A tyrosine on one of the target's helices stands out at this site: the starting binder leans on it with several side chains and hydrogen-bonds to it through the backbone. The target is an LmrA/YxaF-like C-terminal domain-containing transcriptional regulator from Methylomusa anaerophila, and the binder is an 85-residue minibinder. All the structures and outcomes here come from computation, and none from measurement.

Target sequence: MSQGSFYFYFASKKELAKEVANYYSRIKISEISKAAEGRTWEDFIEKLMGDIIKRAKQKKSFGCPLAVLGMEIAFLEPDIADKYYESIKKVVGIFADVFKRSGIAEEKAVLIADHVLAIYEGYLLFYRISKNIDELEKLRRDLKAITASLPL

Starting binder: QNFNISDDFSEEEKEEYRRRADRFIREMEEIARRLEYDKSLSEEERRELKERFERLARELLALMKEYQDPSEIPARLVLYYFKIS

Here is the predicted structure of the unmutated complex.
């Protein structure tokens, strides 16, 4: 095998894995962005979680695919795992934008949104492991109640 | 295979999608199985199988993009392939 052929092959495999990561990122970020658009926090969470729960009951949703795929490749290919992580962290921006529309300053909105993302991903992981819809119902309730505990 | 594509597509279009996607997946699964378990493969045969798998994966991705299918199955196949190749 020539040196150029070997290099092209190695780059091709990594490129394919990045193309896959980019596809799922686009789908999931678009879905979450659409749910957030023009909605209050409570309406956004009801739309987002309602869709997730509906698909979970239909056996068409199994937690956060970005997190699951990222964890599976994390120590095998860190570059690819970084793509999944970057995609997940984009959700912080979406959450923060909804909080900023409610008058929360950007630094605080991002901090709250980051904590909310950890809660969101945590319960989606618990659902994936347990297959218990109650984890998703609890997540919906807990996220909708977030604004009641915020100092405005 | 349980595909979750938009209701904007007709039932005929959904069925055509399922048939095509399922064929890609089955071929990719067979290639991955051979790469993992067939110890008689030459280096040339392994290279040819890897090239074919990657072509099929890209064709499947293009098809999924057209129908906006969020299924994890193709991603898991590519990760499996990455692990064994």
């Amino acid at each position: 095998m020539s040196q150029g052929s070997f290099y092209f092959y190695f780059a091709s495999k990594k490129e394919l894995a990045k193309e896959v990561a980019n596809y799922y990122s686009r789908i999931k970020i678009s879905e979450i962005s659409k749910a957030a658009e023009g909605r209050t926090w409570e309406d956004f969470i009801e739309k987002l979680m309602g869709d997730i729960i509906k698909r979970a009951k239909q056996k068409k949703s199994f937690g956060c695919p970005l997190a699951v795929l990222g964890m599976e490749i994390a120590f095998l290919e860190p570059d690819i795992a970084d793509k999944y992580y970057e995609s997940i962290k984009k959700v912080v921006g979406i959450f923060a934008d909804v909080f900023k529309r409610s008058g929360i300053a950007e630094e605080k909105a991002v901090l709250i949104a980051d904590h909310v993302l950890a809660i969101y991903e945590g319960y989606l992981l618990f659902y994936r492991i347990s297959k218990n819809i109650d984890e998703l119902e609890k997540l919906r309730r807990d996220l909708k109640a977030i604004t009641a505990s915020l100092p405005l | 295979q349980n595909f979750n594509i938009s209701d904007d597509f007709s039932e005929e279009e959904k069925e055509e999608y399922r048939r095509r996607a399922d064929r890609f997946i089955r071929e990719m699964e067979e290639i991955a199985r051979r790469l993992e378990y067939d110890k008689s493969l030459s280096e040339e045969e392994r290279r040819e199988l890897k090239e074919r798998f990657e072509r099929l994966a890209r064709e499947l991705l293009a098809l999924m993009k057209e129908y906006q299918d969020p299924s994890e199955i193709p991603a898991r196949l590519v990760l499996y392939y990455f692990k064994i190749s």

That tyrosine is the target's Y23. Each round mutates the best design so far, the incumbent, and is judged against it.

## Round 1: R76 and S85

The binder's R76 forms a salt bridge with target E72 but lies near the like-charged R128, while its S85 hydrogen-bonds to target K13. What does R76->Q + S85->M do?

Predicted binding is sharply reduced. The variant has no reliable placement on the target, so its contacts cannot be read. Both mutations alter polar partners, and either could be responsible.

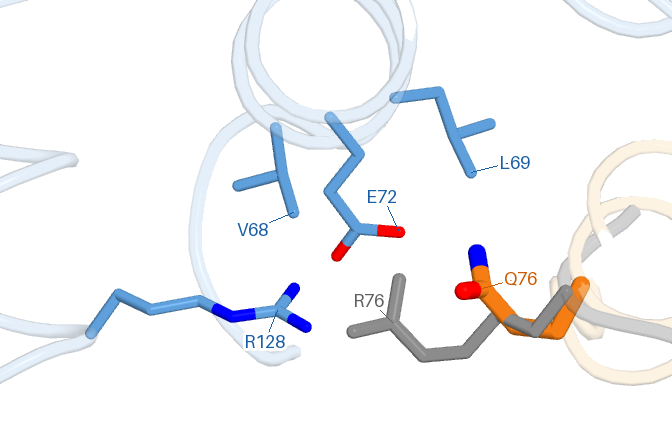
R76->Q, overlaid on the incumbent's pose near target L69, E72 and R128, with the old side chain gray, the new one orange and target residues blue. Dashes in these pictures mark polar contacts in a single prediction; a bond that most other predictions lack is treated as absent in the text.

## Round 2: P70 and A75

Binder P70 only grazes target Y23, Y24 and I27, and A75 rests against Y24 and L69. Is there room for P70->L + A75->W?

The pair reduces predicted binding. L70 reaches target I27, and W75 meets Y24, P65, V68 and R128, but binder L79 loses target I73. The tryptophan may prop helix 3 away from the surface.

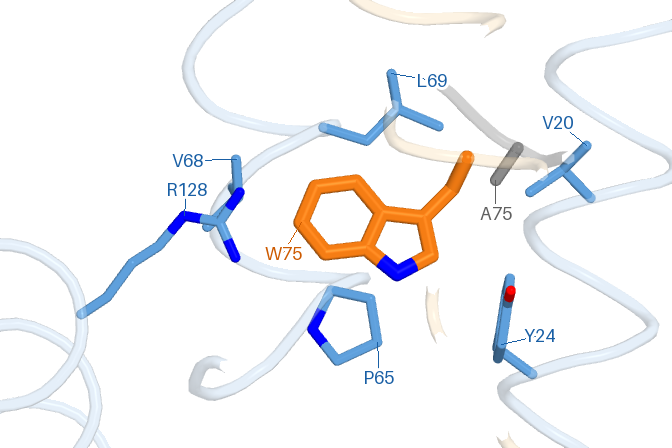
A75->W among target Y24, P65, V68, L69 and R128.

## Round 3: D69

The binder's loop residue D69 makes a backbone hydrogen bond to target Y23. Does the side chain matter, if we try D69->G?

It does: predicted binding is greatly reduced. G69 hardly meets Y23, and binder S71 loses its backbone bond to target Y24. Glycine probably loosens a loop whose shape aligns both bonds.

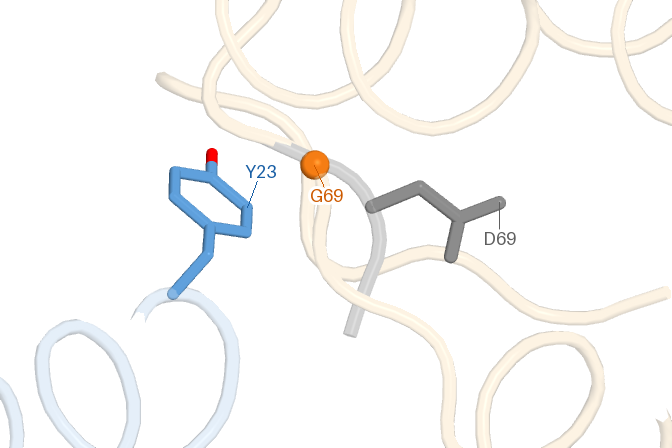
D69->G beside target Y23.

## Round 4: P70 and S85

Binder P70 skims target Y23, Y24 and I27, and S85 bonds to K13. How does P70->Y + S85->T fare?

Predicted binding is improved, and this variant becomes the incumbent. Y70 lies against target I27, while T85 keeps a hydroxyl and the bond to K13. The ring plausibly covers exposed nonpolar surface, though the two mutations cannot be separated.

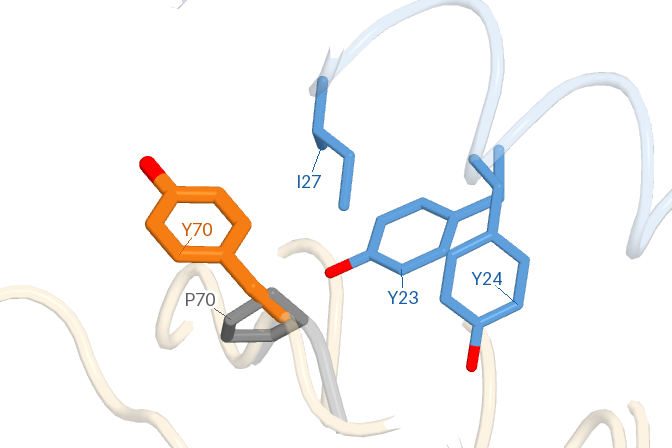
P70->Y near target Y23, Y24 and I27.

## Round 5: A75, R76 and L79

On binder helix 3, A75 touches target Y24 and L69, R76 pairs with E72, and L79 contacts E72 and I73. What follows from A75->I + R76->W + L79->H?

A large reduction in predicted binding follows. I75 adds target P65 and H79 hydrogen-bonds to E72, but I73 is released and W76 finds no lasting partner. Farther off, binder R58 loses target L16, suggesting that the added bulk disturbs the seating of both helices.

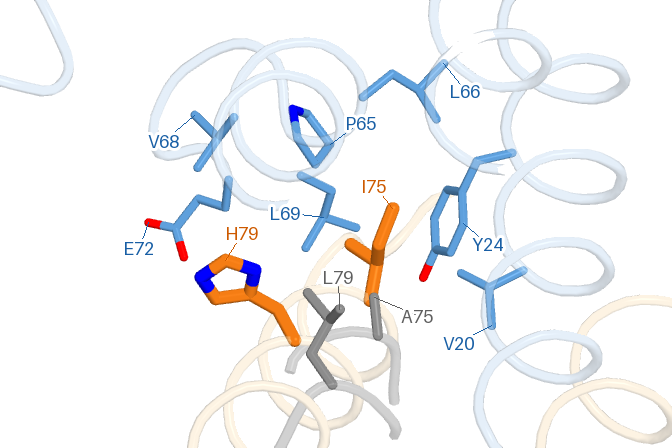
A75->I + L79->H near target Y24, P65, L69 and E72.

## Round 6: E54 and R58

Binder E54 hydrogen-bonds to target S12 and lies against K13 and L16. R58 bonds to the S12 backbone, touches L16 and forms a salt bridge with E19. What would you expect of E54->Y + R58->D?

Predicted binding is heavily reduced, and no trustworthy pose emerges. Aspartate would put negative charge near target E19, a likely penalty, although the tyrosine may also fit poorly.

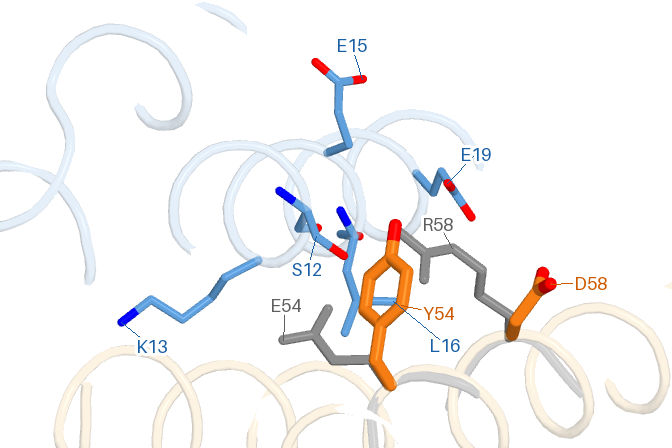
E54->Y + R58->D, overlaid on the incumbent's pose near target S12, K13, L16 and E19.

## Round 7: K50, R76 and F82

Binder K50 has no consistent partner, R76 sits between target E72 and R128, and F82 contacts K13, K14, A17 and E77. Where does K50->R + R76->Q + F82->V lead?

It leads to improved predicted binding and a new incumbent. R50 stays free, Q76 brushes target L69 and R128, and V82 keeps K13 and E77 while adding a backbone bond to K13. Binder V78 gains target A17, and K83 gains I73. A smaller residue at 82 may let the helix settle, and glutamine removes a repulsion, but neither is tested alone. Since Q76 is tolerated here, suspicion for round 1 shifts toward M85.

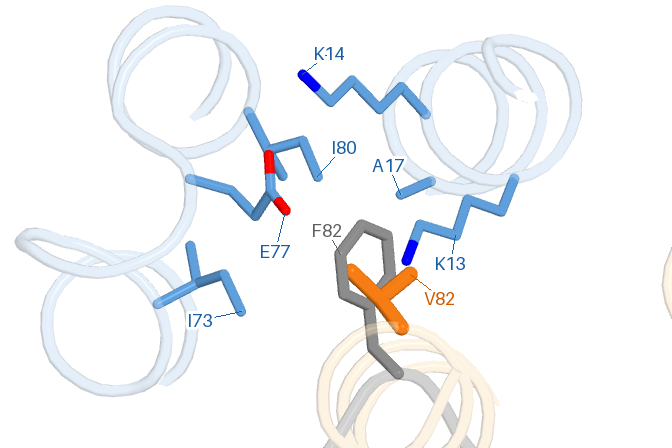
F82->V near target K13, K14, A17 and E77.

## Round 8: L61

Binder L61 nestles against target E19, V20 and Y23. Can its isomer stand in, through L61->I?

Predicted binding is reduced. I61 keeps V20 and Y23 but loses E19. Isoleucine branches nearer the backbone, which probably suits this spot less well.

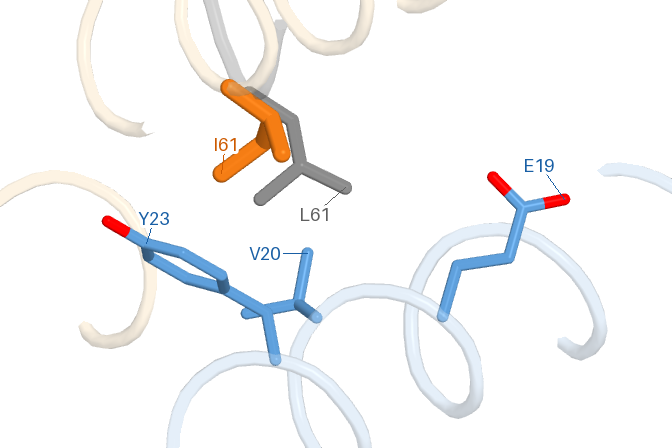
L61->I against target E19, V20 and Y23.

## Round 9: E51 and Q68

Binder E51 holds no regular contact, and Q68 only brushes target Y23. What comes of E51->W + Q68->L?

Predicted binding is much reduced, with no dependable pose. The old contacts are too sparse to explain why.

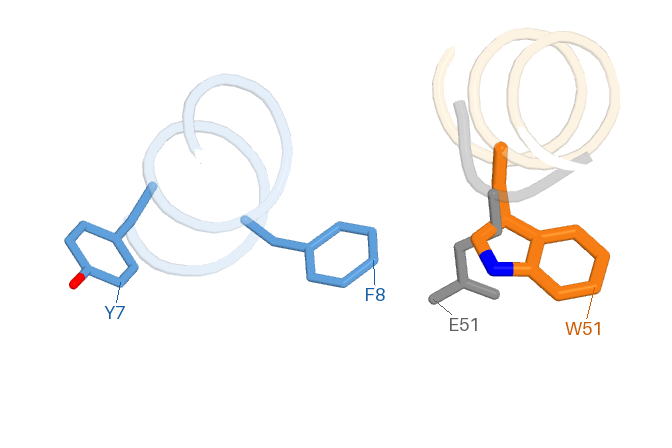
E51->W near target Y7 and F8.

## Round 10: D7, R47 and A75

Binder D7 grazes target R55, R47 has no stable contact, and A75 sits on Y24 and L69. How does the complex take D7->R + R47->K + A75->G?

The result is a steep reduction in predicted binding. The pose shifts, R7 and K47 engage nothing steadily, and G75 merely skims target Y24 and P65. Binder N4 also loses its bond to the target's K60 backbone. Glycine may cost both packing and helix stability, though R7 could contribute by bringing positive charge toward R55.

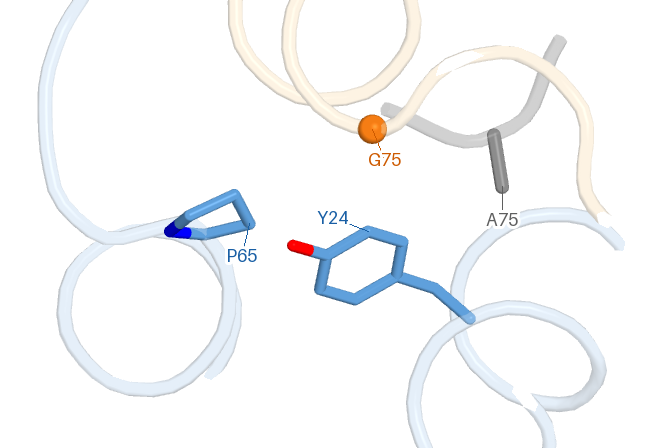
A75->G near target Y24 and P65, with the old binder overlaid on the new pose.

## Round 11: E54 and S71

Binder E54 engages target S12, K13 and L16, while S71 bonds through its backbone to Y24. What happens with E54->G + S71->G?

Predicted binding is strongly reduced. G71 preserves the bond to Y24, but G54 holds nothing, and binder A57 loses target L16. That points to position 54, although a looser loop may add to the damage.

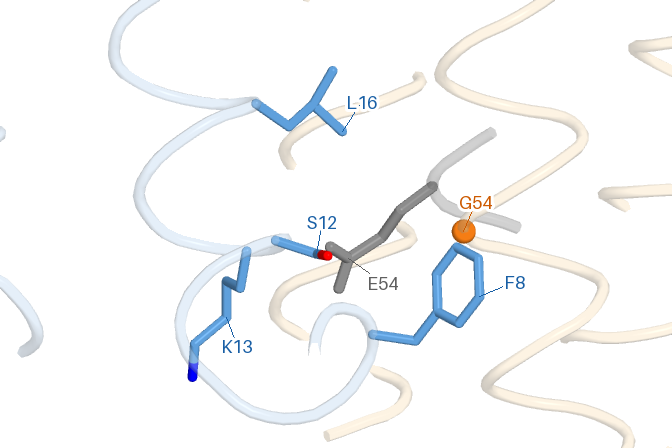
E54->G near target S12, K13 and L16.

## Round 12: E54 and E72

Besides E54's hold on target S12, K13 and L16, the binder's E72 touches target P65 and forms a salt bridge with R128. What is the effect of E54->D + E72->P?

Again predicted binding is greatly reduced. D54 retains the S12 hydrogen bond but not the packing, and P72 meets target L69 with no bridge to R128. Binder K83 also loses its salt bridge to the target's E72. Both glutamates probably matter, the first for its reach and the second for its charge.

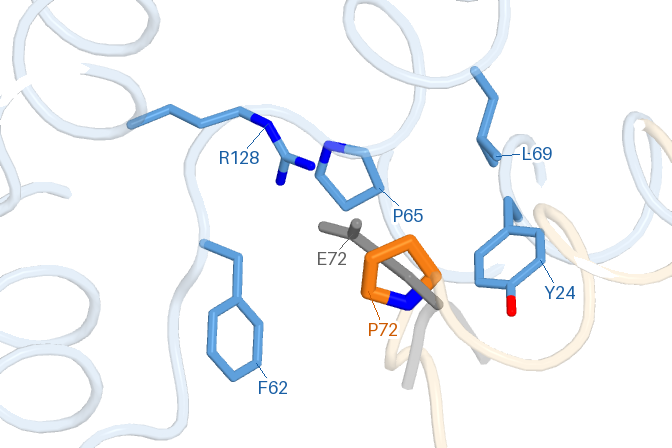
E72->P near target P65, L69 and R128.

## Round 13: N4, Y70 and V82

Binder N4 hydrogen-bonds to target R55 and the K60 backbone, Y70 covers Y24, I27 and P65, and V82 meets K13 and E77. What do we get from N4->Y + Y70->V + V82->Y?

We get reduced predicted binding. Y4 trades hydrogen bonds for packing, and V70 keeps only target I27. Y82 adds target A17, L76 and a hydrogen bond to E77, but binder V78 and K83 lose the contacts gained in round 7. The losses apparently outweigh the additions.

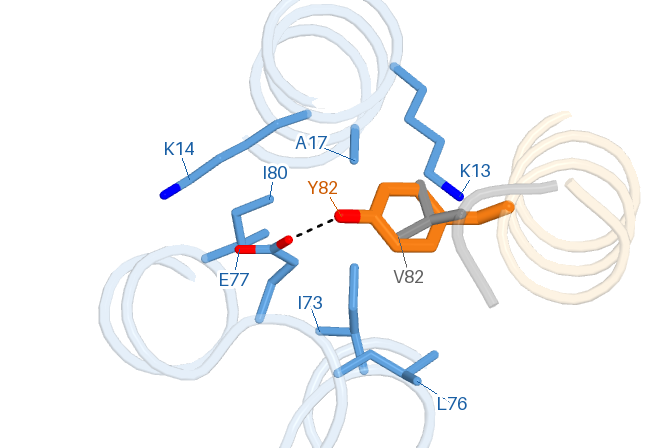
V82->Y near target K13, A17, L76 and E77.

## Round 14: E51, Y70 and L79

Binder E51 is unengaged, Y70 lies on target Y24, I27 and P65, and L79 touches L69, E72 and I73. How about E51->Y + Y70->W + L79->H?

Predicted binding is essentially unchanged, so the incumbent stays. Y51 remains free, W70 extends to target K28 and R55, and H79 keeps L69 and I73 while hydrogen-bonding to E72 and Y84. Binder K83 loses target I73, so gains and losses may cancel. H79 is evidently tolerable here, making it an unlikely sole cause in round 5.

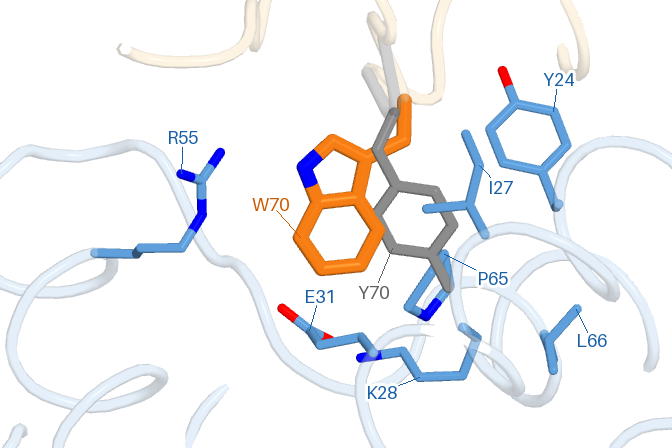
Y70->W among target Y24, I27, K28, R55 and P65.

## Round 15: R50, K65 and Q68

Binder R50 lacks a steady partner, K65 lies on target Y23 near the like-charged R26, and Q68 grazes Y23. What does R50->M + K65->F + Q68->M bring?

It brings a large reduction in predicted binding and no credible pose. The contacts offer no explanation, though this round and round 9 both make polar positions nonpolar, including 68.

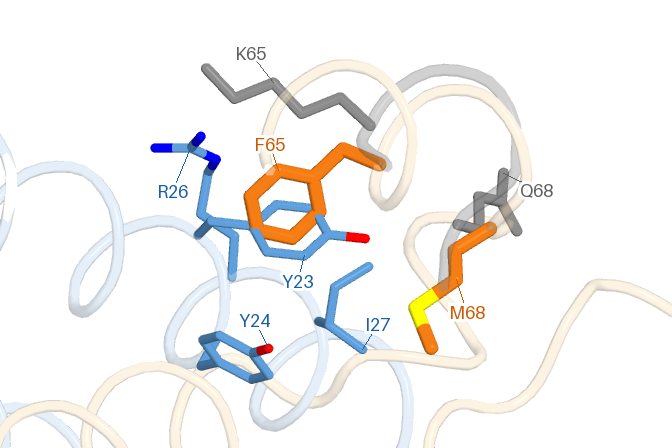
K65->F + Q68->M, overlaid on the incumbent's pose near target Y23, R26 and I27.

## Round 16: P74

In binder helix 3, P74 makes only glancing contact with target Y24. What does P74->F change?

Predicted binding is improved, and the mutation is kept. F74 rests on target V20, and binder T85 gains a backbone bond to target Y9. The ring likely fills nonpolar space that proline leaves open, and losing proline may also steady the helix.

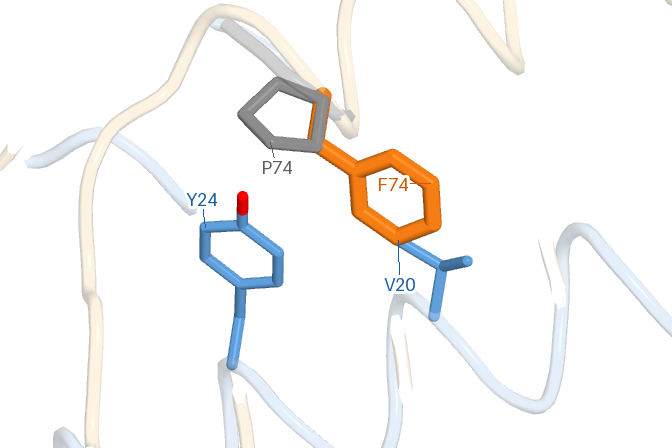
P74->F near target V20 and Y24.

## What the target wants

The best design carries K50->R + P70->Y + P74->F + R76->Q + F82->V + S85->T. Its predicted binding is greatly improved over the start, and its modelled interface is confident.

Final binder: QNFNISDDFSEEEKEEYRRRADRFIREMEEIARRLEYDKSLSEEERRELRERFERLARELLALMKEYQDYSEIFAQLVLYYVKIT

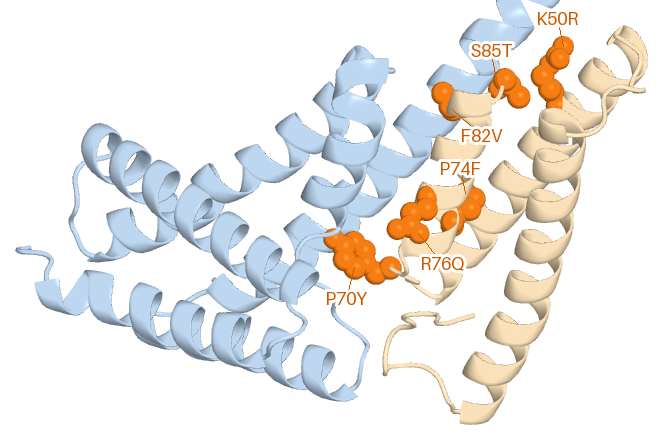
The final complex, with the target pale blue, the binder pale orange and the side chains that differ from the start as orange spheres.

The predictions favor nonpolar cover for the target's L16, V20, Y23, Y24, L69 and I73, supplied by binder A57, L61, M64, F74, A75, V78 and L79. Single mutations support leucine over isoleucine at 61, phenylalanine over proline at 74, and aspartate over glycine at 69, in the loop whose backbone bonds to target Y23 and Y24.

The remaining preferences rest on combined mutations and are less certain. They favor an aromatic ring at binder position 70, alanine at 75, a compact residue at 82 and a hydroxyl at 85. Around this core, they favor keeping binder E54 on target S12, R58 on E19, E72 on R128, and N4 on R55 and K60.

The changes to avoid, by these predictions, are glycine at the interface, bulk at binder position 75, shortened or reversed charged side chains at the polar anchors, and nonpolar swaps around binder position 68.